The target was the ParB/Sulfiredoxin domain-containing protein from the Microgenomates group.

Target sequence: MIQELPPIIQQVGFDFPFDFENDPKKIWLIELPVFKIPIGRLTWHLETPFWSSENGYYDLSPKQLLESPELSPYHYQKTITANLDYPIDYVFYKGRDKIIDGLHRLTKANILGMEKVLVREVPLKTLLRVIGSL

Starting minibinder sequence: QPPPDFSRFDQFDRGTSEEEVAKYAMFFDANGKISEEEFPELKDMTPKEKIKFIDRIAREQGLIQ

The two are predicted to dock like this:
């Protein structure tokens, strides 16, 4: 049975009709321009509970993790060790720049006080073609 | 082990694989915290300073570029 995304995740428009767990590697293989954008275009993700604590389900935002790292040693380690040489992949979808790969990298960049972050824009049409359409 | 969920934003993140995390193994204790026992310098550092310290040491040790 497919578990429905929490309303708070749906409200921010992450209701994509695909499974990131099986598809992120396909996106990595696409050749796309790499460039820098102001981090502020993406920092809205830091206040959204995209992660899960040990006993939770979409109950942990990057902001909450940084305030209380013990809530998820898993996400904390991935944040501290994230390799910022890999650009963050985002799509413009339903009026926002939405990360499809790179939330730990964004979180690390935010801790570091970086004004700009390295990204690739994945056009929505390309994203739907690579990982399937609804 | 990673939490069993289908969160699309936390399992196969590029640049955060088990291989990437393992490059920093020397900095973590058994509980997954940055080891201030092994690195006493960290005790008075901000989160930003800790990350910069860890990355500098890892680079000096040839663990990352």
């Amino acid at each position: 049975m497919i578990q429905e995304l929490p309303p708070i995740i749906q409200q921010v428009g992450f209701d994509f009709p695909f499974d990131f767990e099986n598809d992120p590697k396909k996106i990595w293989l696409i050749e796309l321009p790499v460039f820098k954008i102001p981090i502020g275009r993406l920092t809205w993700h830091l206040e959204t509970p995209f992660w899960s604590s040990e006993n939770g389900y979409y109950d942990l935002s990057p902001k909450q993790l940084l305030e209380s790292p013990e809530l998820s040693p898993y996400h904390y380690q991935k944040t501290i060790t994230a390799n910022l040489d890999y650009p963050i992949d985002y799509v413009f979808y339903k009026g926002r720049d939405k990360i499809i790969d790179g939330l730990h990298r964004l979180t690390k960049a935010n801790i570091l006080g970086m004004e700009k972050v390295l990204v690739r824009e994945v056009p929505l049409k390309t994203l739907l073609r690579v990982i399937g359409s609804l | 082990q990673p939490p069993p969920d289908f969160s699309r934003f936390d399992q196969f993140d590029r640049g955060t694989s088990e291989e990437e995390v393992a490059k920093y193994a020397m900095f973590f204790d058994a509980n997954g915290k940055i080891s201030e026992e092994e690195f006493p310098e960290l005790k008075d550092m901000t989160p930003k300073e800790k990350i910069k310290f860890i990355d500098r040491i890892a680079r000096e040790q040839g663990l990352i570029q």

All structures and effects on binding were predicted by computation, and none was measured by experiment.

## Candidate 1: G32E

The substitution G32E replaced a binder loop glycine whose backbone hydrogen-bonded to target Q77. Its predicted effect on binding, judged against the starting design as the baseline, was a large reduction. The variant could not be placed reliably on the target. The loop may have needed glycine's small size or its unusual backbone freedom.

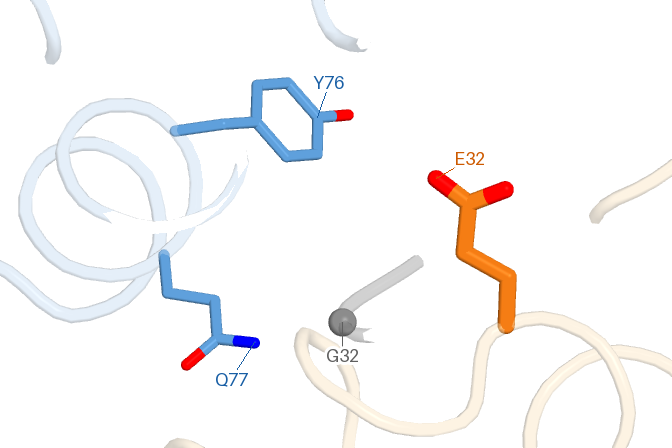
G32E overlaid on the baseline pose near target Y76 and Q77, with the old residue gray, the new one orange and the target's residues blue. Each close-up shows one of several predicted models, with close polar atoms joined by dashes; the text follows the consensus of the predictions, so the two can differ.

## Candidate 2: D13E and R14Y

D13E and R14Y changed adjacent binder loop residues. D13 had hydrogen-bonded to target G102 and H104 and formed a salt bridge with R105, close to the like-charged D101. R14 had rested against target W28 and Y86, its backbone hydrogen-bonded to D101 and R105.

In silico, affinity declined relative to the baseline. Y14 preserved those contacts, whereas E13 stayed near target D101 but lost the salt bridge. The longer acid may have fitted less well, although neither substitution was tested alone.

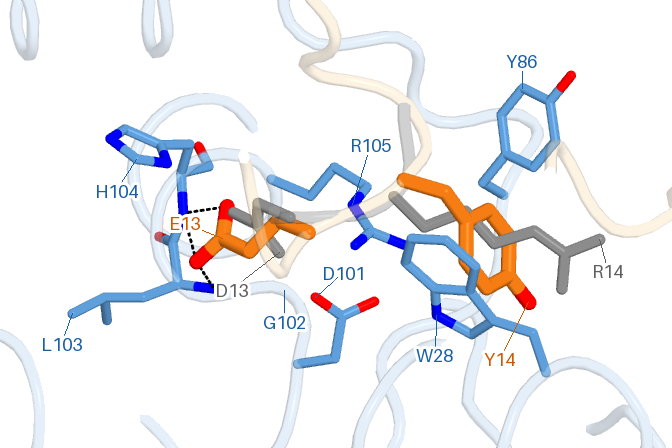
D13E and R14Y among target W28, Y86, D101, H104 and R105.

## Candidate 3: Y24S

Y24S removed a ring in the binder's first helix that had lain against target T81. The computed outcome against the baseline was negative for binding. Serine hydrogen-bonded to target Q77, but binder R14, G15 and T16 lost contacts with target R105, N83 and K78, respectively. The bulky tyrosine probably helped keep that loop seated.

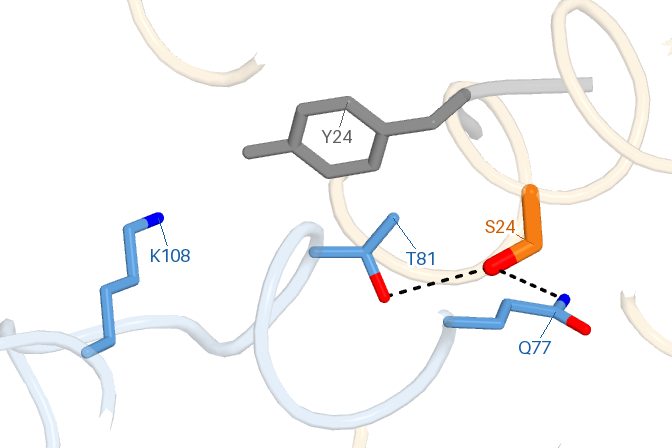
Y24S beside target Q77, T81 and K108.

## Candidate 4: R14T

R14T shortened the binder loop residue that lay against target W28 and Y86, near the like-charged R120. Judged against the baseline, its predicted effect was neutral, and it was not kept. Threonine still touched both rings but lost the backbone hydrogen bonds to target D101 and R105. Binder E20 gained a hydrogen bond to target N83, while binder G32 lost its bond to Q77. Gains, perhaps including reduced repulsion, seemed to balance losses.

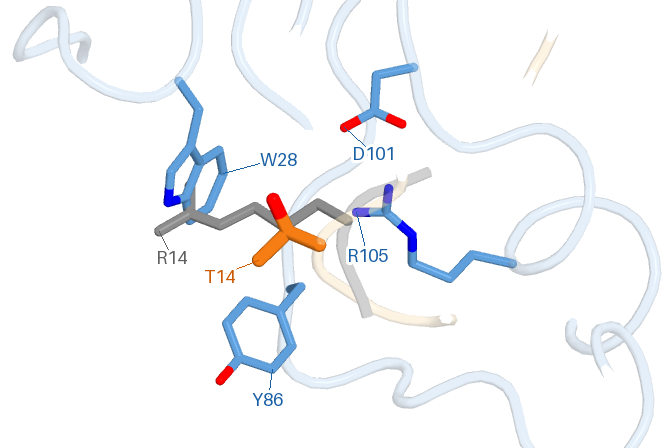
R14T with target W28, Y86, D101 and R105.

## Candidate 5: V21P

V21P replaced a valine in the binder's first helix that had contacted target K78. Modelled affinity fell below that of the baseline. Proline touched target Q77 instead. Binder F12 gained contact with target F20 and P24, but binder G15 parted from N83, and T16 from K78 and H104. Proline lacks a backbone amide hydrogen and may have distorted the helix and the loop before it.

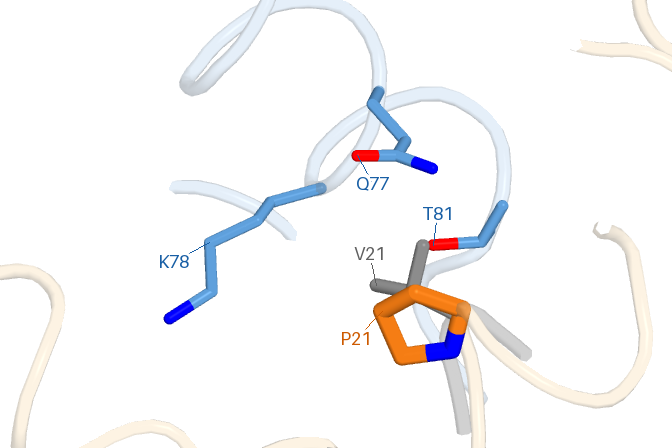
V21P near target Q77, K78 and T81.

## Candidate 6: D13H

D13H replaced the binder loop aspartate that engaged target G102, H104 and R105. Against the baseline, the computed outcome was flat, so the starting design remained. Histidine gave up those interactions but hydrogen-bonded to target D101, and the binder's backbone at P4 and F6 gained hydrogen bonds to the target's Y57–Y58 segment. Turning a repulsive neighbor into a partner may have offset the lost salt bridge.

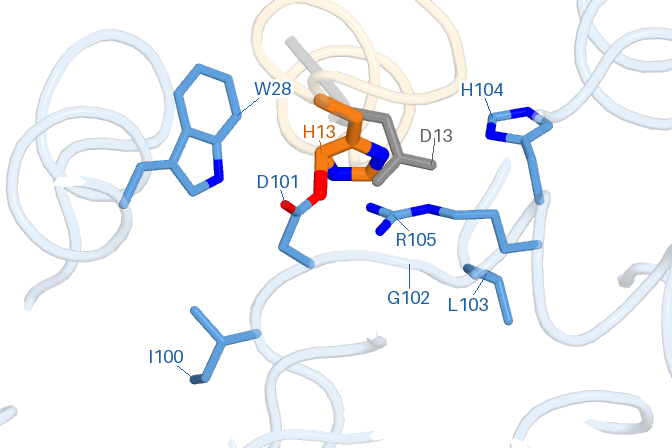
D13H among target D101, G102, H104 and R105.

## Candidate 7: R8H and T16I

R8H and T16I altered two binder loop positions. R8 had no consistent partner, while T16 had nestled against target K78, A82 and H104. The predicted effect, relative to the baseline, was a reduction in binding. H8 only grazed target F20 and E21, and I16 kept threonine's partners. Some packing appeared elsewhere, but binder G15 and G32 lost backbone hydrogen bonds to target N83 and Q77. The decline could not be assigned to either substitution.

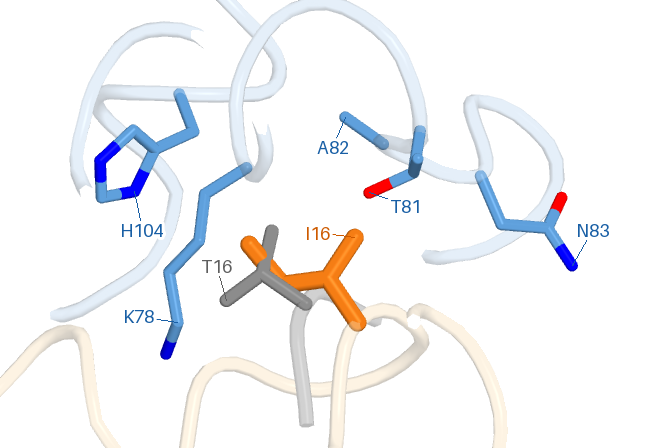
T16I with target K78, A82, N83 and H104.

## Candidate 8: F28S

F28S replaced a binder loop phenylalanine that had covered Q77, I80 and T81 on a target helix. In silico, affinity dropped far below the baseline. Serine found no lasting partner, the binder shifted, and its G15 and T16 lost contacts with target N83, K78 and A82. The ring probably served as a hydrophobic anchor that a small polar group could not replace.

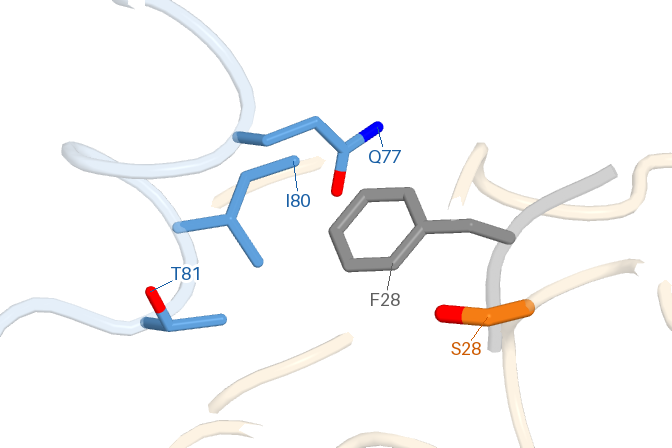
F28S facing target Q77, I80 and T81.

## Candidate 9: I51W

I51W enlarged a residue in the binder's third helix that had fitted among target I80, K108, I111 and L112. The computed outcome versus the baseline was strongly negative for binding. No dependable bound arrangement emerged. The rigid indole was probably too large for this largely nonpolar site between target helices.

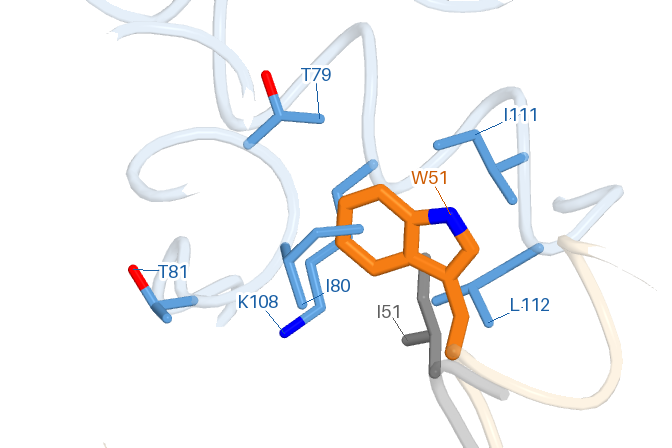
I51W overlaid on the baseline pose among target I80, K108, I111 and L112.

## Candidate 10: D5H

D5H changed a loop residue near the binder's N terminus that had made no persistent contact with the target. Its predicted effect on binding, judged against the baseline, was an improvement, and this candidate became the new baseline. Histidine settled against target Y57, and binder D10 engaged target W51 and S52, although the bond from binder G32 to target Q77 disappeared. Contact between the histidine and tyrosine rings may have helped draw the loop onto the target.

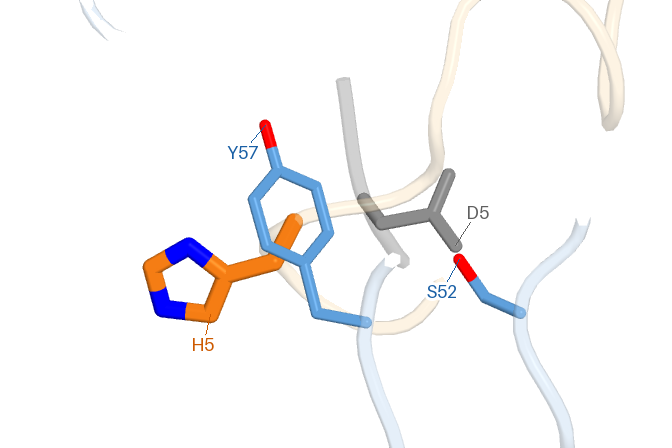
D5H near target S52 and Y57.

## Candidate 11: G32I

G32I placed a branched, nonpolar side chain at the binder loop glycine, which now only brushed target P73 and Q77. Predicted affinity declined steeply relative to the D5H baseline, and the complex could not be modelled with confidence. Charged and nonpolar replacements had now both fared badly, while the hydrogen bond to target Q77 had appeared dispensable. This pointed to a need for glycine's size or backbone geometry.

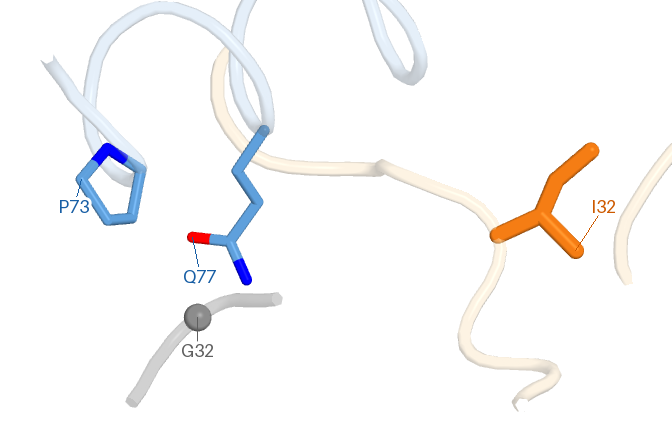
G32I overlaid on the baseline pose beside target P73 and Q77.

## Candidate 12: D10S

D10S replaced a binder loop aspartate that had touched target W51 and hydrogen-bonded to S52, H75 and, through its backbone, Y74. The computed outcome against the baseline was negative for binding. Serine made only glancing contact with target W51, L103 and H104, and binder F9 lost contact with target F14. A short hydroxyl side chain apparently could not sustain the carboxylate's hydrogen-bond network.

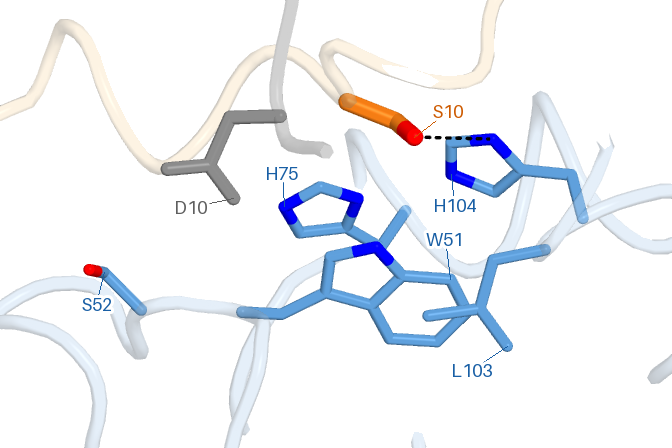
D10S among target W51, S52, H75, L103 and H104.

## Candidate 13: D13F and I51L

D13F and I51L changed the binder's N-terminal loop and third helix together. In the baseline, D13 hydrogen-bonded to target L103 and H104 and paired with R105, while I51 sat among target I80, K108, I111 and L112. Their predicted effect on binding was an improvement, and both joined D5H in the new baseline.

F13 merely skimmed target F20, W28 and D101, whereas L51 kept isoleucine's partners and also reached target T79. The binder shifted, so that its E18 formed a salt bridge with target K78, its Y24 hydrogen-bonded to K108 and its P47 met L66, while its S7 and R8 lost contacts. Leucine's fit was a plausible cause, but this candidate alone could not separate the substitutions.

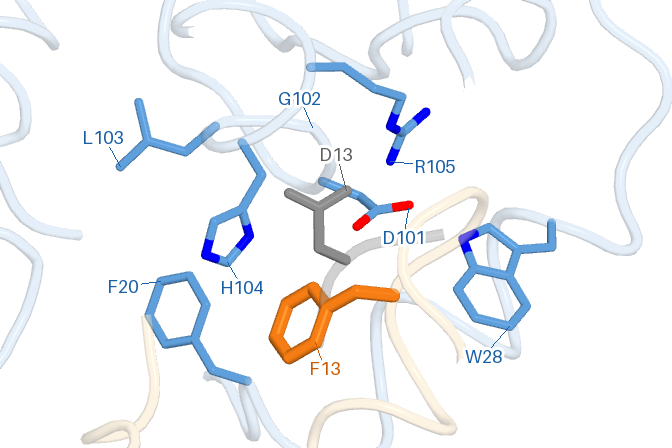
D13F with target F20, W28, D101, H104 and R105.

## Candidate 14: F13D

F13D returned aspartate to the binder loop position where phenylalanine had lightly touched target F20, W28 and D101. In silico, affinity improved over the baseline, and this candidate took its place. D13 recovered the hydrogen bonds to target L103 and H104 and the salt bridge with R105. Binder S7 and F9 gained contacts with target F50, although binder E18 lost its salt bridge.

The design now differed from candidate 10 only by I51L, which identified leucine as the source of the previous gain. Its branch lies farther from the backbone than isoleucine's and may have suited the site better. At position 13, aspartate's polar bonds probably outweighed its repulsion from target D101.

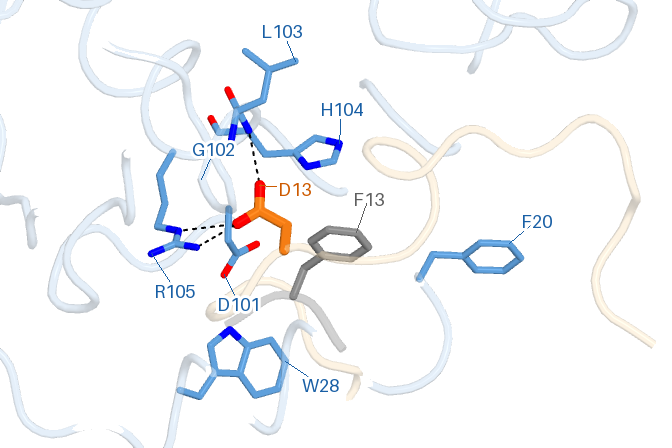
F13D among target D101, G102, L103, H104 and R105.

## Candidate 15: P47M

P47M replaced a proline in the binder's third helix that had rested against target L66, P69 and Y76, with a backbone hydrogen bond to Y76. The computed outcome versus the baseline was strongly negative for binding. Methionine still touched target Y76 but exchanged L66 and P69 for I80 and I111. Binder K48 and K52 reached target L112, while binder G15, T16 and E20 lost contacts with target N83 or H104. The compact, rigid proline may have set an orientation on which those other contacts depended.

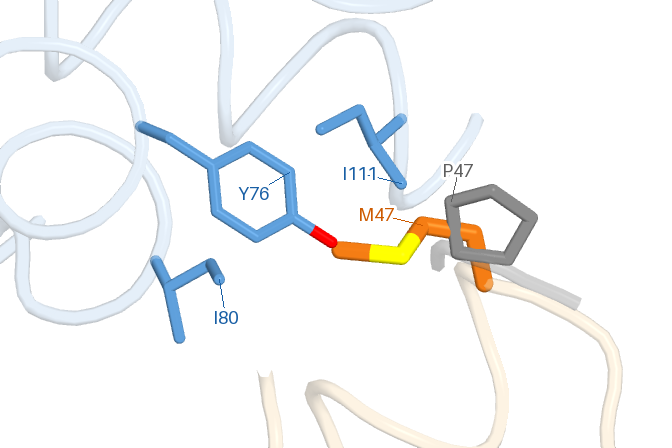
P47M near target Y76, I80 and I111, with the old binder overlaid on the new pose.

## Candidate 16: F28G

F28G removed the binder loop side chain that lay across target Q77, I80 and T81. Judged against the baseline, the predicted effect was a large reduction in binding, and the variant's position on the target was uncertain. Glycine may have loosened the loop, but the similar result with serine suggested that the missing ring was the common cause.

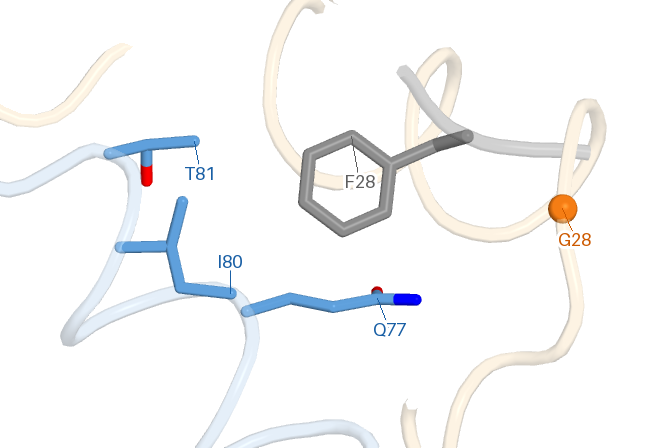
F28G opposite target Q77, I80 and T81.

## What the target wanted from a binder

The best design was candidate 14, which carried D5H and I51L and was predicted to bind far better than the starting design.

Final sequence: QPPPHFSRFDQFDRGTSEEEVAKYAMFFDANGKISEEEFPELKDMTPKEKLKFIDRIAREQGLIQ

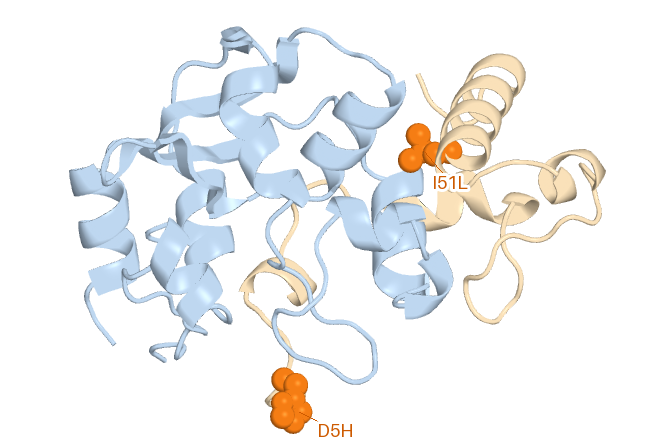
The final complex, with the target pale blue, the binder pale orange and the side chains introduced by D5H and I51L as orange spheres.

The predictions favored closely fitted nonpolar side chains against the target's helices. Binder position 28 called for a large hydrophobic group, here phenylalanine, over target Q77, I80 and T81. Position 51 did best with leucine among target T79, I80, K108, I111 and L112. Proline was preferred at position 47, against target L66, P69 and Y76, and tyrosine at position 24, against target T81.

In the binder's N-terminal loop, the predictions favored well-placed polar groups: aspartate at position 10 for target S52 and H75, and aspartate at position 13 for target L103, H104 and R105, although histidine had matched it there in the starting design. Histidine was also favored at position 5, possibly for an indirect reason, since its contact with target Y57 was not a steady feature of the final interface. Position 14 accepted threonine as readily as arginine.

The predictions argued most strongly against giving binder G32 a side chain, stripping the ring from F28, or placing tryptophan at position 51 or methionine at position 47. They also disfavored proline at position 21 in the first helix, serine at position 10 or 24, and phenylalanine in place of the aspartate at position 13.